Researcher: The target is a BlaI/MecI/CopY family transcriptional regulator from Actinomycetes.

Target sequence: MSRRRLGQLEAEVLAVLAGAGGFLSPQEICDRLDGEPAYTTINTILFRLLDKQMVERTKHGRAYTYRLTADESGLAAERMFGHLRLAHDPSAVLSQFVHGLSPHEEAALRALLEDPGGET

Starting minibinder sequence: SGLIEALRVLSEQSPDVRDALKFLLEYKAAQAAGGRVSPARIRRAKRDAERALAPLVAFLRRND

The two are predicted to dock like this:
Amino acid sequence: MSRRRLGQLEAEVLAVLAGAGGFLSPQEICDRLDGEPAYTTINTILFRLLDKQMVERTKHGRAYTYRLTADESGLAAERMFGHLRLAHDPSAVLSQFVHGLSPHEEAALRALLEDPGGET
Amino acid sequence: SGLIEALRVLSEQSPDVRDALKFLLEYKAAQAAGGRVSPARIRRAKRDAERALAPLVAFLRRND
């Protein structure tokens, strides 16, 4: 069993990128993480985040640098999923979250869920 | 607004989350209706929500 699960490290990478506000190389990301994760592990995570369109990259010299996309909703979603994975009772957490929605938020969420493409 | 958009993105990435949210919203609506709906209808809505949550919970615990 690894010291840190891959999903946990993914959330930490997102937090590092959020704090930076700009493009970072994989080595710069590694340097900002606790536990000094392997460079190849960070690259694996960045490819996953790129595939999910949660980060974007640009070439700086011969290497890529990464930053969060402008889509803050995707970042928030990944952070929420990370918290659910750590919760003792994820169903209770999500239930309380839905209970706390305002009537306007509830109606908006209902409308969005009726159309898998984000429409109803 | 940013919160609802985050839930939308998460539900698009995970059908289990999407299903759980739908049934939790129905359960919340049944609870809010109070005396206008039967206790049996409220219990059914709760069971449906719990049933929708089970795949998500199993997935989360399996990966811990």
């Amino acid at each position: 069993m690894s010291r840190r699960r891959l999903g946990q490290l993914e959330a930490e990478v997102l937090a590092v990128l959020a704090g930076a506000g700009g493009f970072l190389s994989p080595q710069e990301i590694c340097d900002r993480l606790d536990g000094e994760p392997a460079y190849t592990t960070i690259n694996t995570i960045l490819f996953r985040l790129l595939d999910k369109q949660m980060v974007e990259r640009t070439k700086h010299g011969r290497a890529y640098t990464y930053r969060l996309t402008a889509d803050e909703s995707g970042l928030a979603a990944e952070r929420m999923f990370g918290h659910l994975r750590l919760a003792h009772d994820p169903s209770a957490v999500l239930s309380q979250f839905v209970h706390g929605l305002s009537p306007h938020e509830e109606a908006a969420l209902r409308a969005l869920l009726e159309d898998p493409g984000g429409e109803t | 607004s940013g919160l609802i958009e985050a839930l939308r993105v998460l539900s698009e990435q995970s059908p289990d989350v999407r299903d759980a949210l739908k049934f939790l919203l129905e359960y919340k609506a049944a609870q809010a209706a109070g005396g206008r709906v039967s206790p049996a209808r409220i219990r059914r809505a709760k069971r449906d929500a719990e049933r929708a949550l089970a795949p998500l919970v199993a997935f989360l615990r399996r990966n811990d």

Modeller: The structures and outcomes are all computed rather than measured, with each effect judged by comparing predicted interfaces.

Researcher: What is your verdict on Asp64→Gln in the binder: a help, a hindrance, or neither?

Modeller: Neither, by prediction. Asp64, at the binder's tail end, only grazes target Arg5. Glutamine rests against target Arg85 and hydrogen-bonds to its backbone, but a bond from a presumably mobile terminus may be worth little. The starting design remains the parent.

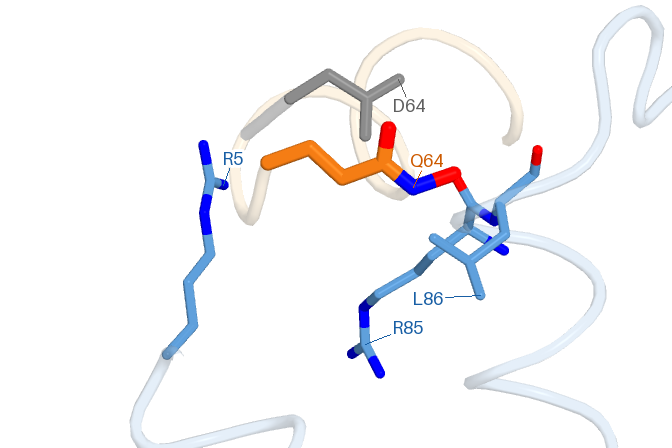
Asp64→Gln, with the old side chain gray, the new one orange, and target Arg5, Arg85 and Leu86 blue. The close-ups each come from a single predicted structure, whose polar contacts are dashed; a bond that most other predictions lack is treated as absent in the text.

Researcher: Were the binder to carry Val57→Leu, how would it fare?

Modeller: Likely worse than the parent. Val57, in helix 3, lightly brushes target Ser91, and the mutant cannot be placed reliably on the target. The longer leucine might crowd this spot, though there are no dependable contacts to confirm that.

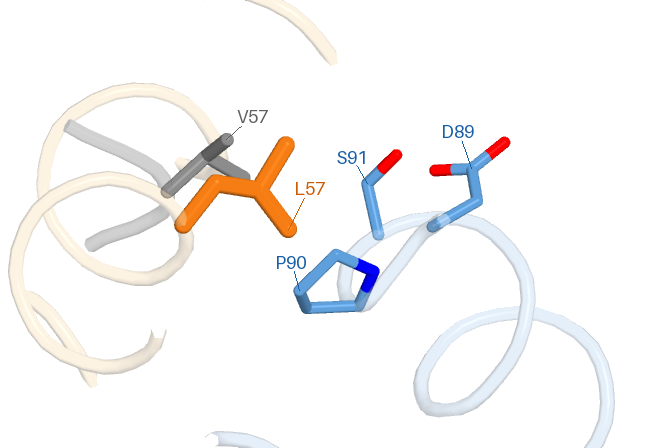
Val57→Leu laid onto the parent's pose, with target Asp89, Pro90 and Ser91.

Researcher: What happens to binding with Lys22→Arg?

Modeller: Predicted binding stays put, so lysine is retained. Both side chains lie against target Leu113 from helix 2, and arginine adds a hydrogen bond to that residue's backbone. The bond may simply replace one with water, for little net gain.

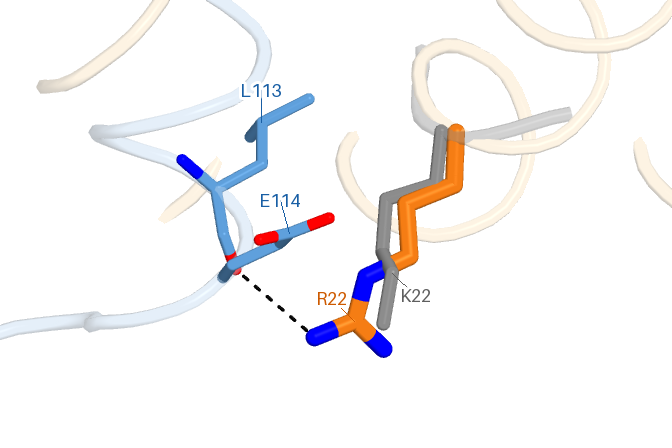
Lys22→Arg beside target Leu113 and Glu114.

Researcher: Does Glu5→Gly help, hinder, or do neither?

Modeller: It is predicted to help, and this mutant becomes the parent. Position 5, in helix 1, only skims target Ser73 before and after, so the contacts don't explain the gain. Shedding a charge or some bulk could matter, despite glycine's usual cost to a helix.

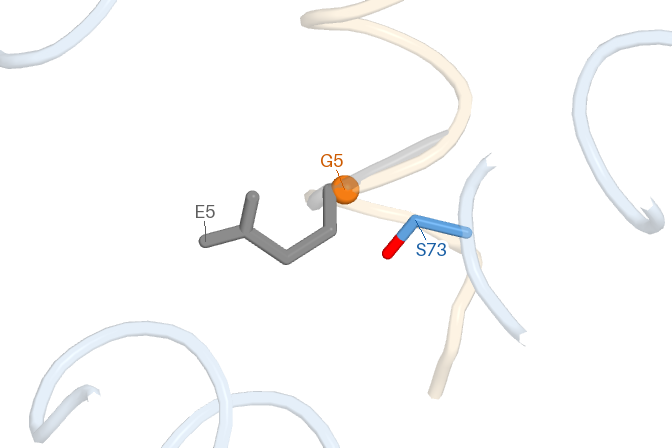
Glu5→Gly near target Ser73, with the earlier binder laid onto the mutant's pose.

Researcher: How would Asp64→Glu fare against that parent?

Modeller: Likely on par, and it is not kept. Aspartate now grazes target Arg85, while the longer glutamate makes only glancing contact with target Arg5 and Arg85. Together with the glutamine result, this suggests that the tail position contributes little, charged or not.

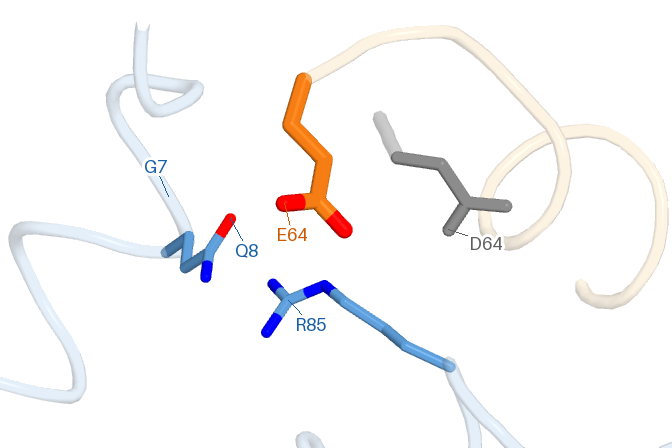
Asp64→Glu with target Gly7, Gln8 and Arg85, the parent laid onto the mutant's pose.

Researcher: Suppose Lys28→Arg goes in. What happens to binding?

Modeller: Predicted binding decreases. From helix 2, Lys28 hydrogen-bonds to the backbone of target Val98, His99 and Leu101, leans on Val98 and His99, and forms a salt bridge with target Glu106. With arginine, no trustworthy pose emerges. The charge is conserved, so I infer that this site suits lysine's compact ammonium tip better than a broad, flat guanidinium group.

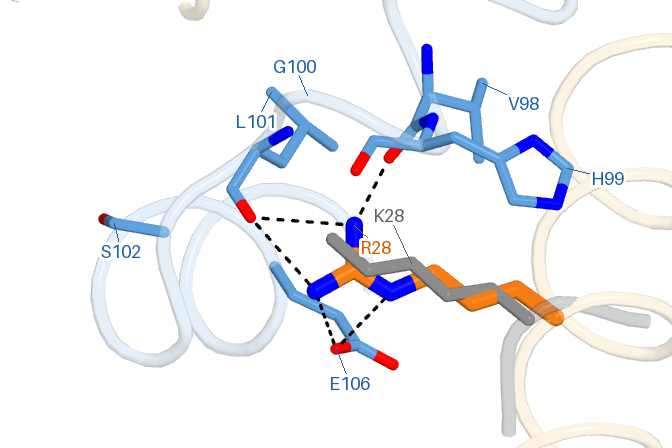
Lys28→Arg among target Val98, His99, Leu101 and Glu106.

Researcher: Is Leu7→Val a help, a hindrance, or neither?

Modeller: Neither, really, in the prediction, and leucine stays. Leu7, in helix 1, sits against target Met80 and Leu109, whereas valine meets target Phe97. Binder Leu21 also picks up Phe97, while binder Ile4 loses target Glu105. This hydrophobic patch seems to accommodate a smaller side chain by redistributing contacts.

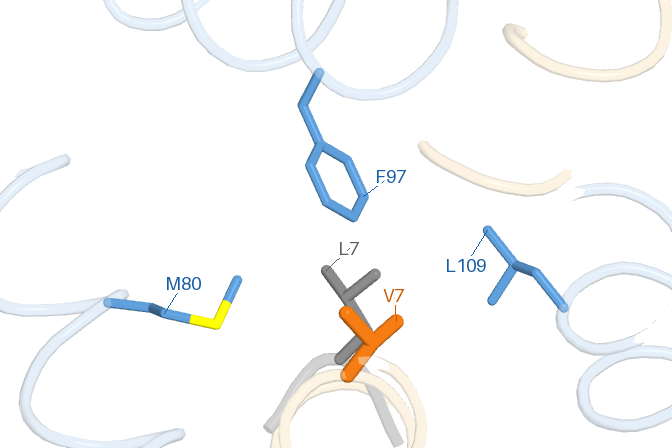
Leu7→Val with target Met80, Phe97 and Leu109.

Researcher: Were the binder to carry Ser1→Glu, how would it compare?

Modeller: Likely worse than the parent. Ser1 precedes helix 1 and has no consistent contact with the target, and the mutant's placement is uncertain. The substitution adds a negative charge, but the contacts offer no explanation for the decline.

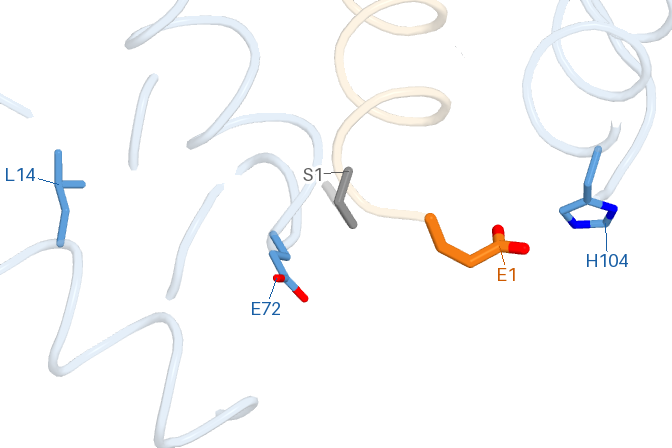
Ser1→Glu with target Leu14, Glu72 and His104.

Researcher: What does Ile4→Ser do to binding?

Modeller: Modelled binding holds steady, and the parent is unchanged. Ile4, in helix 1, rests on target Glu105, while the small, polar serine finds no lasting partner. A hydrophobic contact with a charged residue may have been contributing little.

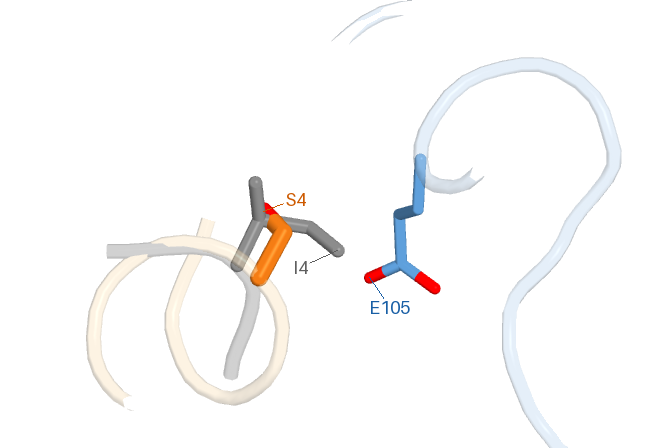
Ile4→Ser near target Glu105, with the parent laid onto the mutant's pose.

Researcher: What is your verdict on Leu53→Ile?

Modeller: A predicted hindrance. Leu53, in helix 3, lies against target Ser91. Isoleucine keeps that contact and adds target Leu94, and binder Val57 gains target Pro90, so the contacts alone don't account for the loss. Isoleucine branches next to the backbone, which may suit this helix less well.

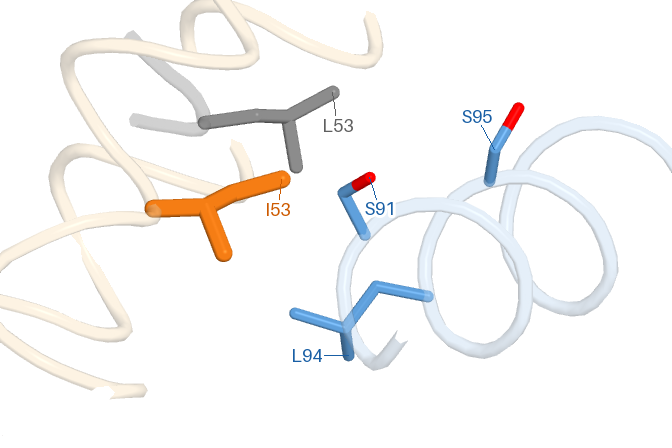
Leu53→Ile beside target Ser91, Leu94 and Ser95.

Researcher: How would a Leu24→Val mutant fare?

Modeller: Likely worse than the parent. Leu24 reaches from helix 2 to Leu94, Ser95 and Val98 on a target helix, and the valine mutant has no dependable docked position. Valine is probably too short to span that surface, and it is also less favorable in helices.

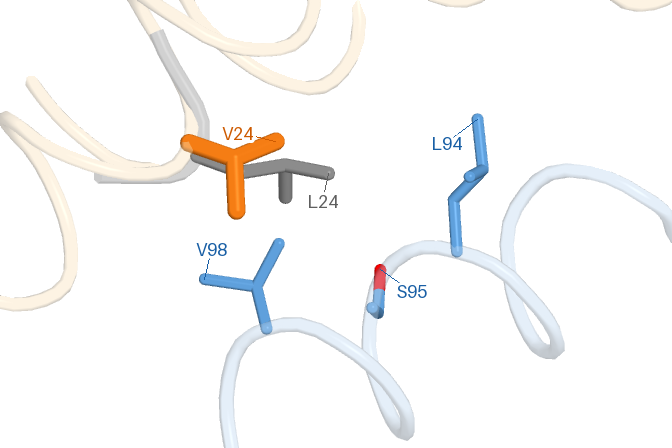
Leu24→Val laid onto the parent's pose, with target Leu94, Ser95 and Val98.

Researcher: And what happens to binding with Val17→Phe?

Modeller: Predicted binding increases, so Phe17 joins Gly5 in the parent. Val17, in helix 2, makes no sustained contact with the target, whereas phenylalanine reaches target Leu84 and Leu94. The large aromatic ring plausibly fills hydrophobic space that valine leaves open.

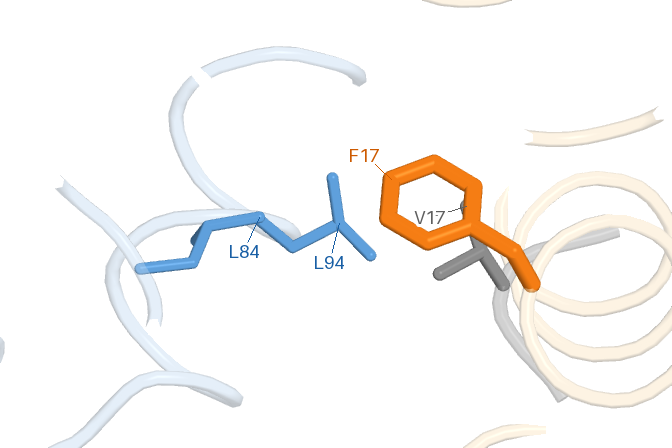
Val17→Phe with target Leu84 and Leu94.

Researcher: Would Leu60→Arg help, hinder, or make no difference?

Modeller: It is a large hindrance in the prediction. Leu60, in helix 3, nestles against target Phe81, Leu84 and Pro90, and its backbone hydrogen-bonds to target Arg85. Arginine keeps Phe81 and forms a salt bridge with target Glu78, but gives up Leu84, Pro90 and the hydrogen bond, and brings its positive charge against Arg85.

Elsewhere, binder Glu26 loses its salt bridge with target Arg110, while binder Leu3, Leu21 and Leu56 gain target Phe97, Leu113 and Phe81, respectively. Charge repulsion and the lost hydrophobic fit probably outweigh those additions.

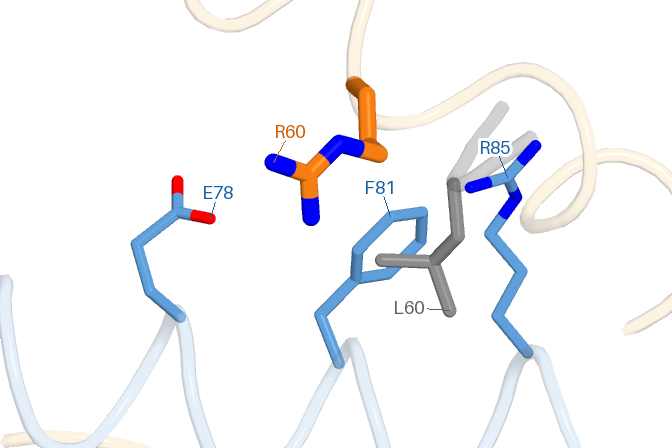
Leu60→Arg with target Glu78, Phe81 and Arg85, the parent laid onto the mutant's pose.

Researcher: Were the binder to carry Lys22→Leu, how would it fare?

Modeller: Likely on par with the parent, which keeps lysine. Leucine preserves the contact with target Leu113, and binder Ile4, Phe17 and Leu21 gain target Leu109, Phe81 and Leu113, respectively, without clear benefit. Lysine, arginine and leucine can all lay a carbon chain against Leu113, so charge seems dispensable here.

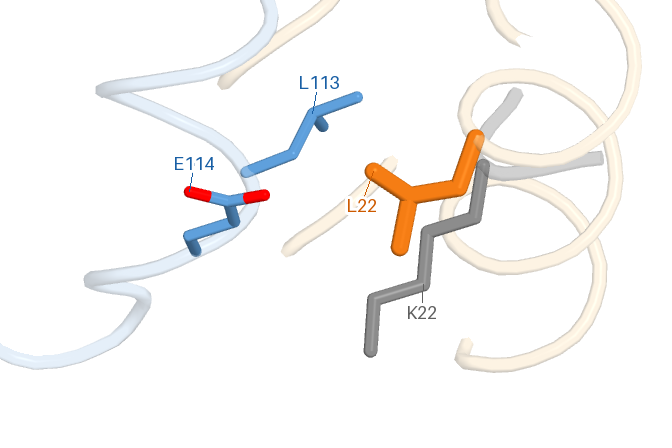
Lys22→Leu beside target Leu113 and Glu114.

Researcher: Suppose Leu10→Met is introduced. How does binding respond?

Modeller: Computed binding increases, and Met10 is carried forward. Both side chains contact target Ala77, Met80 and Phe81 from helix 1. Around them, binder Leu3 and Leu7 gain target Phe97, and binder Ile4 gains target Ala108. Meanwhile, binder Ala6, Leu7 and Leu21 lose target Ala77, Met80 and Leu94, respectively. Flexible, unbranched methionine may let the helix settle more comfortably, though this exchange of contacts gives no definite cause.

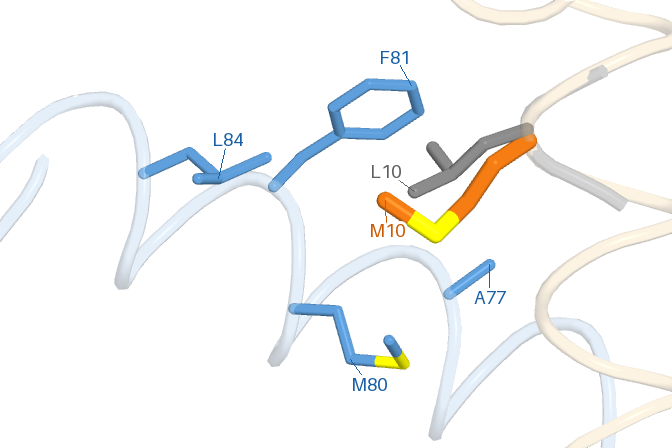
Leu10→Met with target Ala77, Met80, Phe81 and Leu84, the earlier binder laid onto the mutant's pose.

Researcher: Is Arg62→Thr a help, a hindrance, or neither?

Modeller: Neither, as modelled, so arginine stays. Position 62 is in the binder's tail loop, where neither residue engages the target consistently. That is probably why the change in length and charge matters so little.

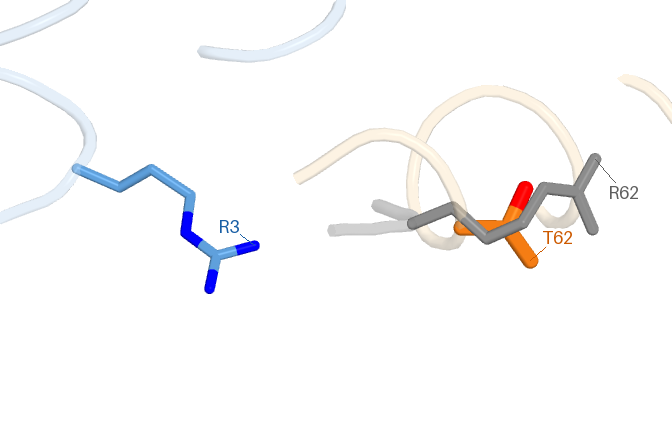
Arg62→Thr with target Arg3.

Researcher: How would Leu56→Pro fare relative to the parent?

Modeller: Likely far worse. Leu56 only brushes target Leu94, and proline makes no stable contact. However, the position lies in helix 3, and proline lacks the backbone hydrogen that a helix needs for bonding, so it may distort the scaffold. Scattered changes fit that reading: binder Ile4 loses target Ala108, binder Leu53 loses target Ser91, and the salt bridge from binder Glu26 to target Arg110 breaks. New contacts from binder Ala6, Lys22 and Lys46 to target Ala77, Leu113 and Ser91, respectively, do not compensate.

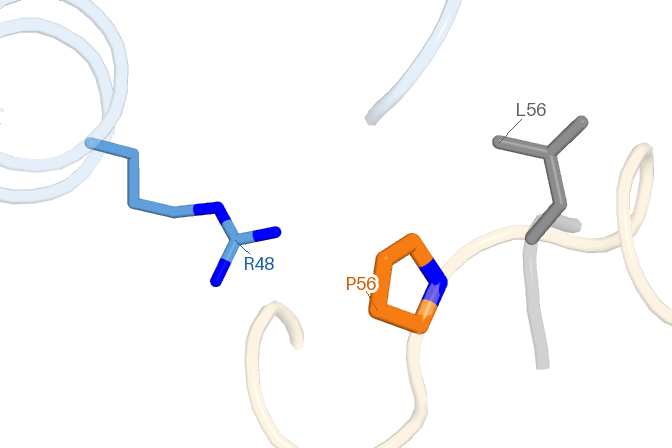
Leu56→Pro with target Arg48, the parent laid onto the mutant's pose.

Researcher: Which design comes out best overall?

Modeller: The one carrying Glu5→Gly + Leu10→Met + Val17→Phe, which is predicted to bind far better than the start and has a confidently modelled interface.

Its sequence: SGLIGALRVMSEQSPDFRDALKFLLEYKAAQAAGGRVSPARIRRAKRDAERALAPLVAFLRRND

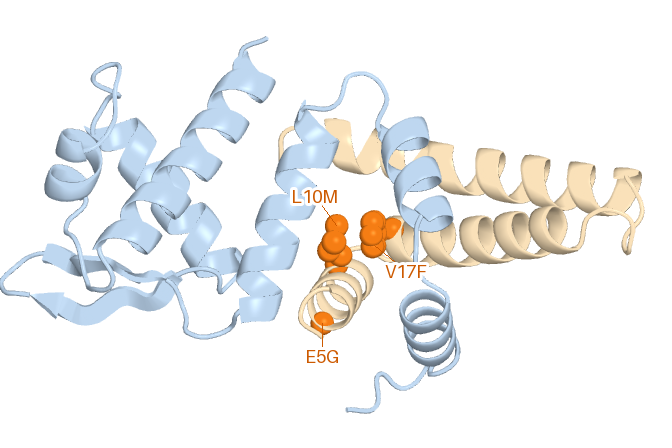
The whole final complex, with the target pale blue, the binder pale orange, and the substituted positions Gly5, Met10 and Phe17 as orange spheres.

Researcher: So what does this target want from a binder?

Modeller: The predictions favor hydrophobic side chains with enough reach to meet its helices. That means methionine at binder position 10 against target Ala77, Met80 and Phe81, and phenylalanine at 17 against target Phe81 and Leu94. Leucine is favored at 24 against target Leu94, Ser95 and Val98, at 53 against target Ser91, and at 60 against target Leu84, Arg85 and Pro90. Binder Lys28 appears to be a polar anchor, pairing with the target's backbone and Glu106. Glycine is preferred to glutamate at binder position 5, for unclear reasons. Binder Leu3, Val9, Arg18 and Leu25 also line the interface, though no mutant tests them.

The substitutions tried at binder positions 4, 7, 22, 62 and 64 make little predicted difference, even when they add a hydrogen bond. The predictions weigh most heavily against proline at 56, inside helix 3, and arginine at 60, beside target Arg85. They also disfavor glutamate at 1 and several seemingly conservative substitutions: valine at 24, arginine at 28, isoleucine at 53 and leucine at 57. Those last results suggest that a side chain's shape matters here even when its charge or hydrophobic character is preserved.